# Tuning a nanobody against a PemK/MazF toxin

The target is a PemK/MazF family toxin from Methanomicrobiales, part of a type II toxin-antitoxin system.

Target sequence: MCGRSTHTEGWRMTEPAQGSIILVDFSYSNQSQSKVRPALVVSNSRYNRISRDVIVMKITSRKPKMMAVGLTNADLSTGSLDHSSFVQADGIYALEKDLICDTIGIVNAAKMREIQNLVSELFSPDSE

Starting nanobody: QVQLVETGGGLVQAGGSLRLSCAASGSTYRIVQMGWFRQAPGKEREFVATINLIAGSTYYADSVKGRFTISRDNGKNMVYLQMHSLKPEDTAIYYCAARASVYADVSSPKEYWGQGTQVTVSS

Backbone model:
């Protein structure tokens, strides 16, 4: 669908690695919009290899009310963003790999550790 | 827009080697993937190899695995197909192709094609 052309059927989409900033086409599943949105792949390589899904976090241009992690081009090891953005670390969802249109960047290790720490805090057990 | 120019085609004996080059020019900042396709006379165009310009990952058709290598320069503008152990069945017109990100302007093409370069492998 997205990233595919009816003229060329042979393109192979890269299986995204943890830390990939991907573009997702919600046009088919989102009746109110017909444009793509970025997301951050947070699932590890073992999960990504086995599952038909990846686990992702929403990326937005507006700062979320909570669990916001700033994301700029300084945080990328490859690729680029058009705008300073935010990862919404509690905006976690499973995404079918077939909905992935592109990989536009790779987040560096330091930023991925920052995100991991925040998520670990979110999922920490309630005390007694 | 984006223009793709292939070079390096020619006649080579079976078992030989050849290196194809593809130069991309124009508004290339939205190109996220490049690749090679080929079409032999009387056959449908088939996928040969692709490289993701962001992730660096590569994929090959089973028929060329181990014999062909796709690579790029440090920038996004040049892609190569190194072909070894060529066989007569590799004879085809080889097309460079590029795929634009869905972030590209909606009025712009989503993919671009070169004119093709002939590769002929003689027995």
């Amino acid at each position: 669908m997205c990233g595919r052309s009816t003229h060329t059927e042979g393109w192979r989409m890269t299986e995204p690695a943890q830390g990939s900033i991907i573009l997702v086409d919600f046009s088919y599943s989102n009746q109110s919009q017909s444009k793509v949105r970025p997301a951050l792949v947070v699932s590890n390589s073992r999960y990504n290899r086995i599952s038909r899904d990846v686990i992702v976090m929403k990326i937005t241009s507006r700062k979320p009310k909570m669990m916001a992690v700033g994301l700029t081009n300084a945080d990328l090891s490859t690729g680029s963003l058009d705008h300073s953005s935010f990862v919404q670390a509690d905006g976690i969802y499973a995404l079918e790999k077939d909905l992935i249109c592109d990989t536009i960047g790779i987040v560096n290790a330091a930023k991925m550790r920052e995100i991991q720490n925040l998520v670990s805090e979110l999922f920490s057990p309630d005390s007694e | 827009q984006v223009q793709l120019v292939e070079t390096g085609g020619g006649l080579v004996q079976a078992g030989g080697s050849l290196r194809l080059s593809c130069a991309a020019s124009g508004s290339t900042y939205r190109i996220v993937q490049m690749g090679w396709f080929r079409q032999a006379p009387g056959k449908e165009r088939e996928f040969v190899a692709t490289i993701n310009l962001i992730a660096g990952s590569t994929y090959y058709a089973d028929s060329v695995k181990g014999r062909f290598t796709i690579s790029r320069d440090n920038g996004k503008n040049m892609v190569y197909l190194q072909m070894h152990s060529l066989k007569p069945e590799d004879t085809a017109i080889y097309y460079c192709a590029a795929r634009a990100s869905v972030y590209a302007d909606v009025s712009s093409p989503k993919e671009y094609w070169g004119q093709g370069t002939q590769v002929t492998v003689s027995s």

The site spans target strands carrying Leu23, Val36 and Cys101 to Ile106, the N-terminal loop around Trp11, and another loop around Asp82. Both chains are numbered sequentially, with no antibody scheme.

All structures and binding changes here come from computation, not experiment. Each mutant is built on and compared with the reference, the best design so far. Substitutions are always in the nanobody.

## What does Asn52→Gly + Tyr103→Met do?

Predicted binding is sharply reduced. In CDR2, Asn52 hydrogen-bonds to the target's Thr14, while Tyr103 in CDR3 covers the target's Leu23, Val36 and Ile104. Glycine has no side chain to bond with and methionine has no flat ring, so either could matter. The mutant has no reliable pose to examine.

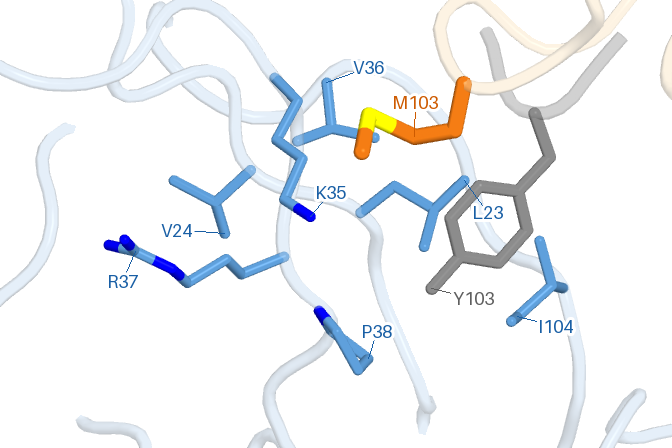
Tyr103→Met overlaid on the reference pose near target Leu23, Val36 and Ile104, with the old side chain gray, the new one orange and target residues blue. These views use one predicted model apiece and draw its polar contacts as dashes; some don't hold up in repeat predictions, and the text doesn't count them.

## How does Ala55→Leu + Asp105→Glu fare?

This pair improves predicted binding and becomes the reference. Ala55 in CDR2 only grazes the target's Thr14, whereas leucine packs against target Thr14, Thr103 and Ile106. CDR3 position 105 makes no lasting contact as either acid. Added nonpolar packing is the likelier cause, though neither substitution is tried alone.

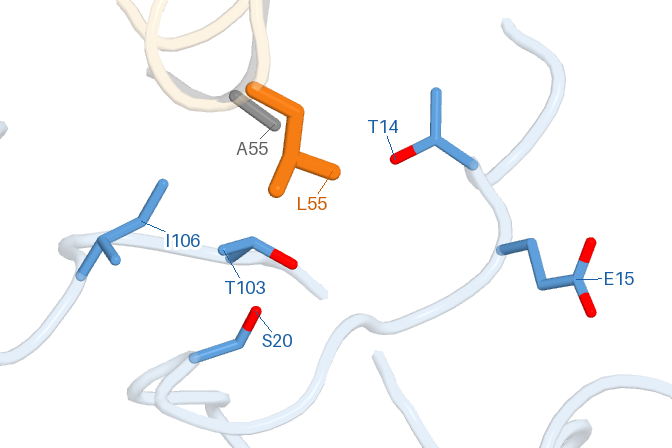
Ala55→Leu with target Thr14, Thr103 and Ile106.

## What happens with Ala97→Phe?

Predicted binding is reduced. Both side chains at this CDR3 position lie against the target's Trp11, but with phenylalanine present, the nanobody's Arg99 loses its own contact with that ring and framework Phe47 moves onto it. The extra bulk seems to disturb an existing fit.

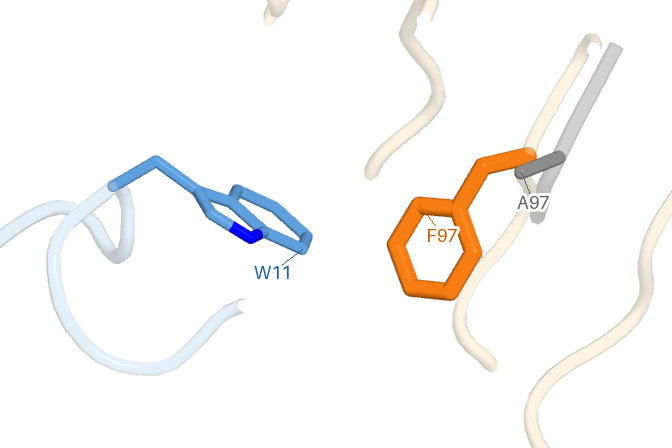
Ala97→Phe beside target Trp11.

## What comes of Ser101→Met?

A large drop in predicted binding follows. Ser101 in CDR3 rests against the target's Asp102. A long, flexible methionine may not fit there, although the mutant's placement is too uncertain to confirm a clash.

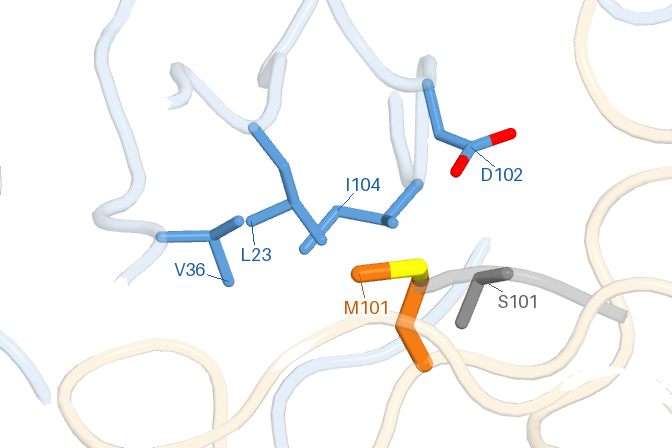
Ser101→Met near target Leu23, Val36, Asp102 and Ile104.

## How about Gly35→Tyr + Ser101→Gly?

Predicted binding is greatly reduced, and no dependable complex emerges. Gly35 in CDR1 sits at the edge of the target's Trp11, where tyrosine could crowd the ring. Glycine at 101 removes the side chain beside target Asp102 and may loosen CDR3. The two effects cannot be separated.

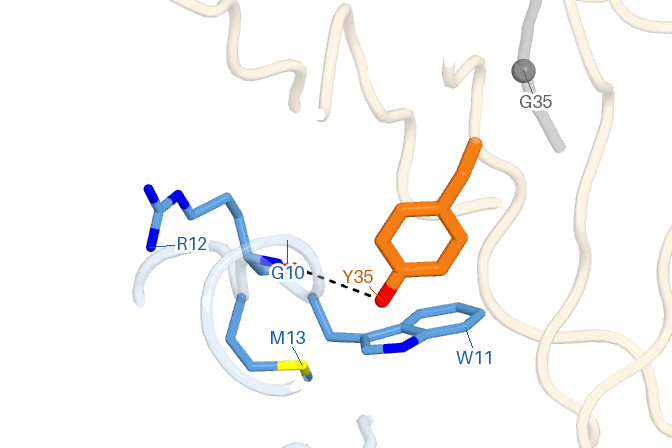
Gly35→Tyr beside target Gly10, Trp11, Arg12 and Met13.

## What does Glu111→Asp change?

Predicted binding is essentially unchanged, so the reference stays. Glu111 in CDR3 hydrogen-bonds to the target's Trp11, while the shorter aspartate only brushes Trp11 and Gly3. The pose shifts, and new contacts, including nanobody Val32 against target Ile104, may offset the loss.

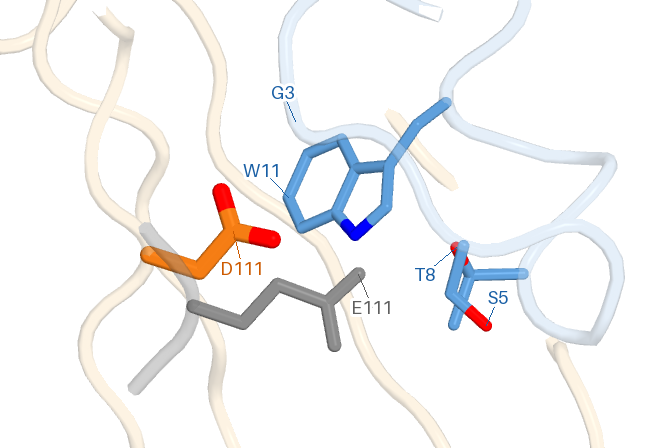
Glu111→Asp near target Gly3, Ser5, Thr8 and Trp11.

## What about Tyr59→His?

Predicted binding holds level, and the substitution is not kept. Either ring at this CDR2 position packs against the target's Arg12, suggesting that tyrosine's size and hydroxyl add little.

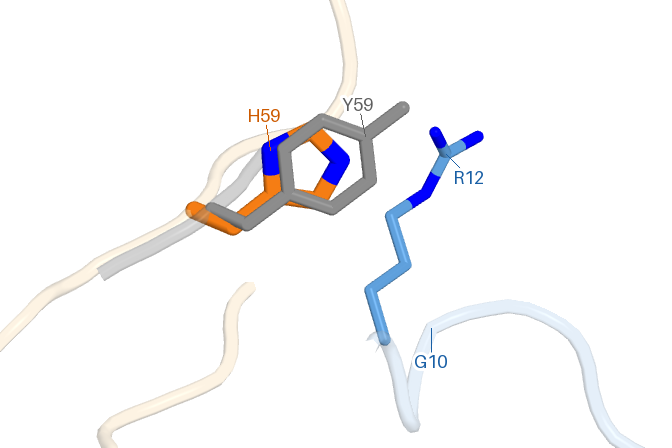
Tyr59→His with target Gly10 and Arg12.

## Where does Tyr29→Arg + Gln33→Asn lead?

These CDR1 substitutions leave predicted binding about the same and are set aside. Arginine turns a glancing contact with the target's Asp82 into a salt bridge, and asparagine keeps glutamine's packing on target Trp11. The bridge may add little because nanobody Arg30 already pairs with Asp82 in the starting design.

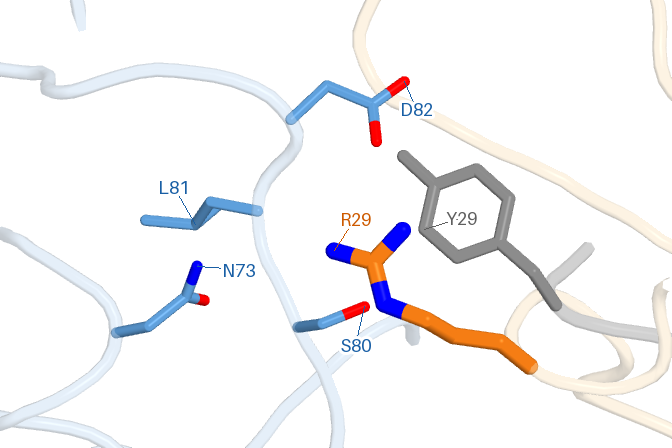
Tyr29→Arg near target Ser80, Leu81 and Asp82.

## What is the effect of Val32→Asn + Tyr103→Ala?

The pair reduces predicted binding. Val32 in CDR1 hardly reaches the target, while asparagine hydrogen-bonds to the backbone of target Thr103. Alanine, however, gives up tyrosine's packing on target Leu23 and Ile104. That lost hydrophobic cover plausibly outweighs the new bond, though asparagine may carry its own cost.

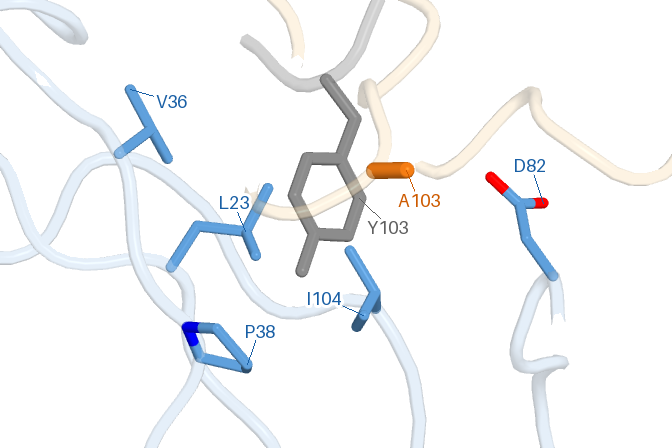
Tyr103→Ala with target Leu23, Val36, Asp82 and Ile104.

## How does Lys110→Phe turn out?

Predicted binding falls steeply, with no trustworthy pose. Lys110 in CDR3 has no persistent target contact in the reference, so the contacts do not explain this result. An effect on the loop's shape is possible.

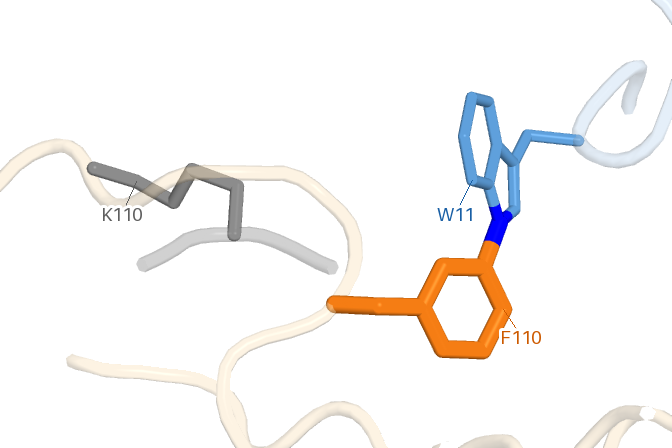
Lys110→Phe near target Trp11.

## What follows from Gly35→Asp + Glu111→Gln?

Predicted binding is heavily reduced, and the complex is poorly defined. Both positions border the target's Trp11. Aspartate would bring a charge near its largely nonpolar ring, while glutamine removes the charge from its hydrogen-bond partner. Either could be responsible.

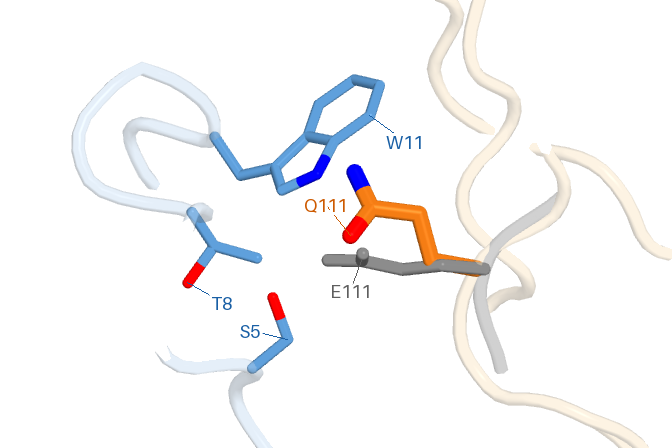
Glu111→Gln overlaid on the reference pose near target Ser5, Thr8 and Trp11.

## And Gln33→Phe + Glu111→Gln?

Here too, predicted binding is strongly reduced and the nanobody's position is uncertain. Gln33 packs on the target's Trp11, where a rigid phenyl ring may be too bulky. Glu111→Gln is also suspect, having appeared in two poor mutants, but it is never tested alone.

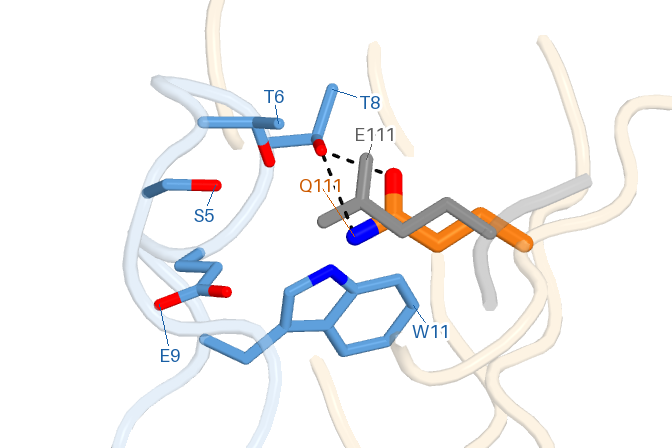
Glu111→Gln near target Thr8, Glu9 and Trp11.

## What does Ile54→Leu do?

It causes a large reduction in predicted binding and leaves no convincing pose. Ile54 in CDR2 lies along the target's Thr103, Ile104 and Gly105. Leucine has the same atoms but branches one carbon farther out, so the fit to this strand appears to depend on shape as well as hydrophobicity.

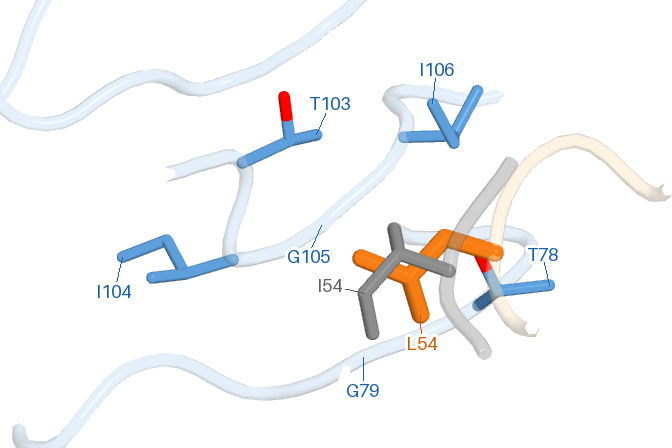
Ile54→Leu along target Thr103, Ile104, Gly105 and Ile106.

## What happens with Ser101→Pro?

Predicted binding is greatly improved, making this the reference. Proline keeps serine's contact with target Asp102 and adds one with Leu23. Nanobody Val32 now packs on target Asp102 and Ile104, although nanobody Val102 loses its packing. Unlike methionine or glycine, proline is both compact and rigid, and may hold CDR3 in a suitable shape.

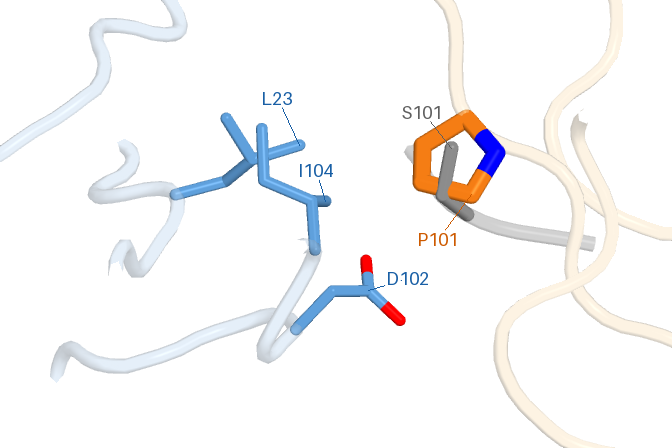
Ser101→Pro with target Leu23, Asp102 and Ile104.

## How does Pro101→Ala + Glu111→Asp compare?

Predicted binding is much reduced. Alanine still touches target Asp102 but misses Leu23, and aspartate loses the hydrogen bond to target Trp11. The backbones of nanobody Tyr103 and Ala104 also let go of target Asp82. Since Glu111→Asp was neutral on an earlier reference, losing proline is the likelier cause.

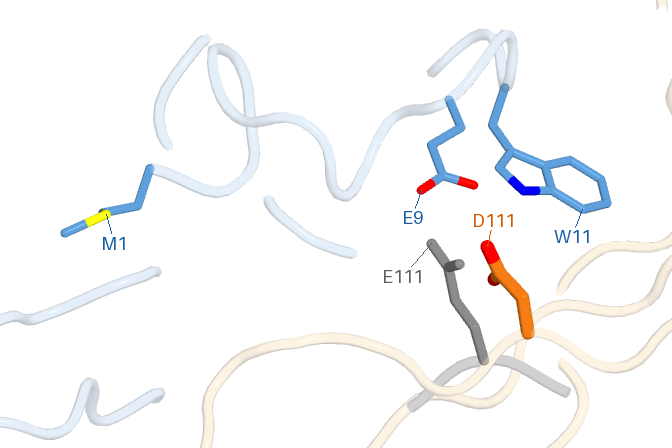
Glu111→Asp near target Met1, Glu9 and Trp11.

## What comes of Leu55→Asn + Tyr59→Arg?

The result is a large loss of predicted binding. Polar asparagine gives up leucine's packing on target Thr103. Arginine only skims target Arg12, where tyrosine packed, and brings a like charge near it. Both CDR2 substitutions could contribute.

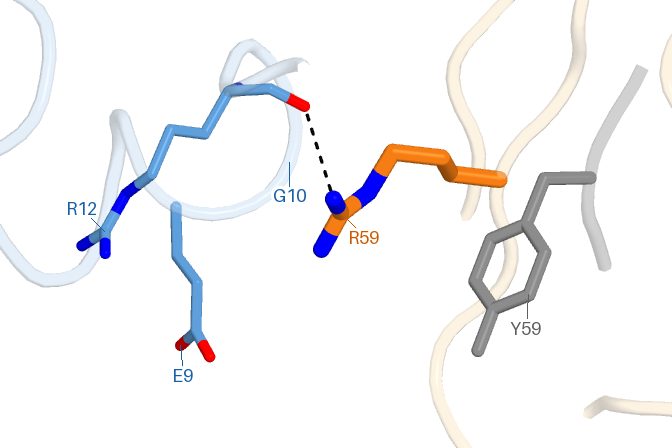
Tyr59→Arg near target Glu9, Gly10 and Arg12.

## What does Val32→Thr change?

Predicted binding is sharply reduced. Threonine keeps valine's contact with target Ile104 and hydrogen-bonds to target Asp102 instead of packing on it. Elsewhere, nanobody Ser57 leaves target Thr14, and nanobody Tyr103 loses a backbone bond to target Asp82. The two side chains are similar in shape, so polarity is the probable problem.

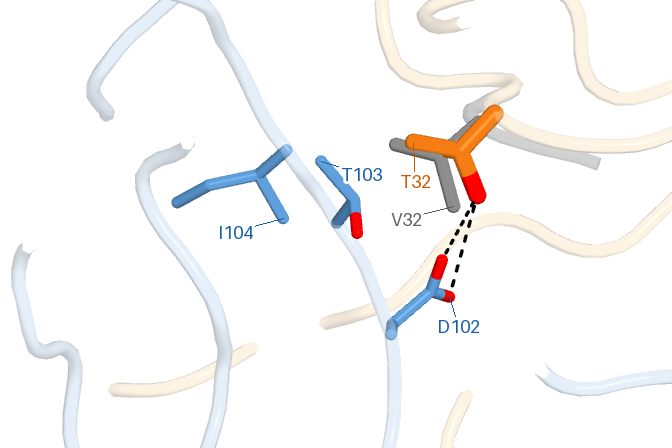
Val32→Thr with target Asp102, Thr103 and Ile104.

## How does Gln33→Glu + Tyr59→Ser fare?

Predicted binding is improved, and both substitutions are kept. Glutamate still packs on target Trp11 and trades a hydrogen bond to the backbone of target Arg12 for a salt bridge with target Arg4, despite sitting near the target's acidic Asp102. Serine largely withdraws from Arg12.

The nanobody's framework residues Glu46 and Phe47 now engage target Thr8, while its Ser57 and Glu111 lose their hydrogen bonds to target Thr14 and Trp11. The salt bridge is an appealing explanation, but the smaller serine may also let the target's loop settle differently.

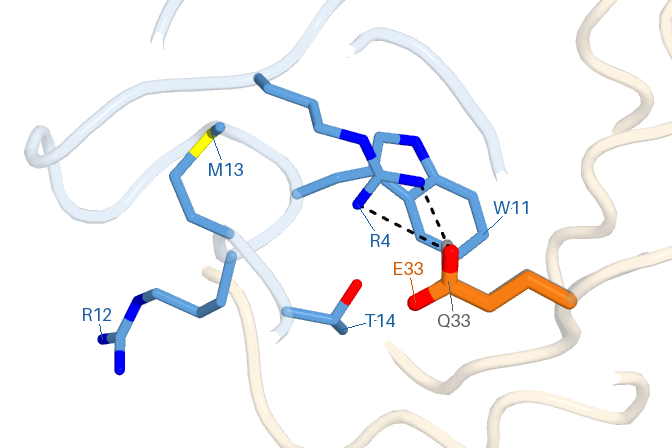
Gln33→Glu with target Arg4, Trp11 and Arg12.

## The final design

This last mutant is the best overall, with a confidently modelled interface and far better predicted binding than the start. It carries Gln33→Glu + Ala55→Leu + Tyr59→Ser + Ser101→Pro + Asp105→Glu.

Final sequence: QVQLVETGGGLVQAGGSLRLSCAASGSTYRIVEMGWFRQAPGKEREFVATINLILGSTSYADSVKGRFTISRDNGKNMVYLQMHSLKPEDTAIYYCAARAPVYAEVSSPKEYWGQGTQVTVSS

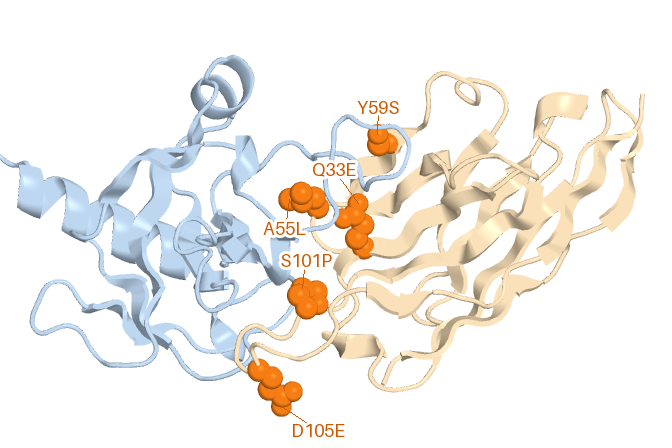
The final complex, with the target pale blue, the nanobody pale orange and side chains that differ from the start as orange spheres.

## What this target wants

Along the target's strands, the predictions favor closely fitted, mostly nonpolar side chains. Nanobody Val32, Ile54 and Leu55 cover the stretch from target Asp102 to Ile106. A rigid Pro101 meets target Leu23, and aromatic Tyr103 spans target Leu23, Pro38 and Ile104. Proline at 101 is the one gain traced to a single substitution.

Around the target's Trp11, they favor leaving room: a small Ala97, probably Gly35, and glutamate at 33, which also reaches target Arg4. Nanobody Arg30 and Arg99 supply positive partners for target Asp82 and Asp102 in the final model, though neither was varied. Position 59 does not appear to need tyrosine.

The predictions argue against bulk beside target Trp11, a polar residue at nanobody position 32, leucine at 54, methionine at 101 and phenylalanine at 110. Glutamine at 111 also deserves caution. Against this target, a new hydrogen bond or salt bridge does not by itself ensure better predicted binding.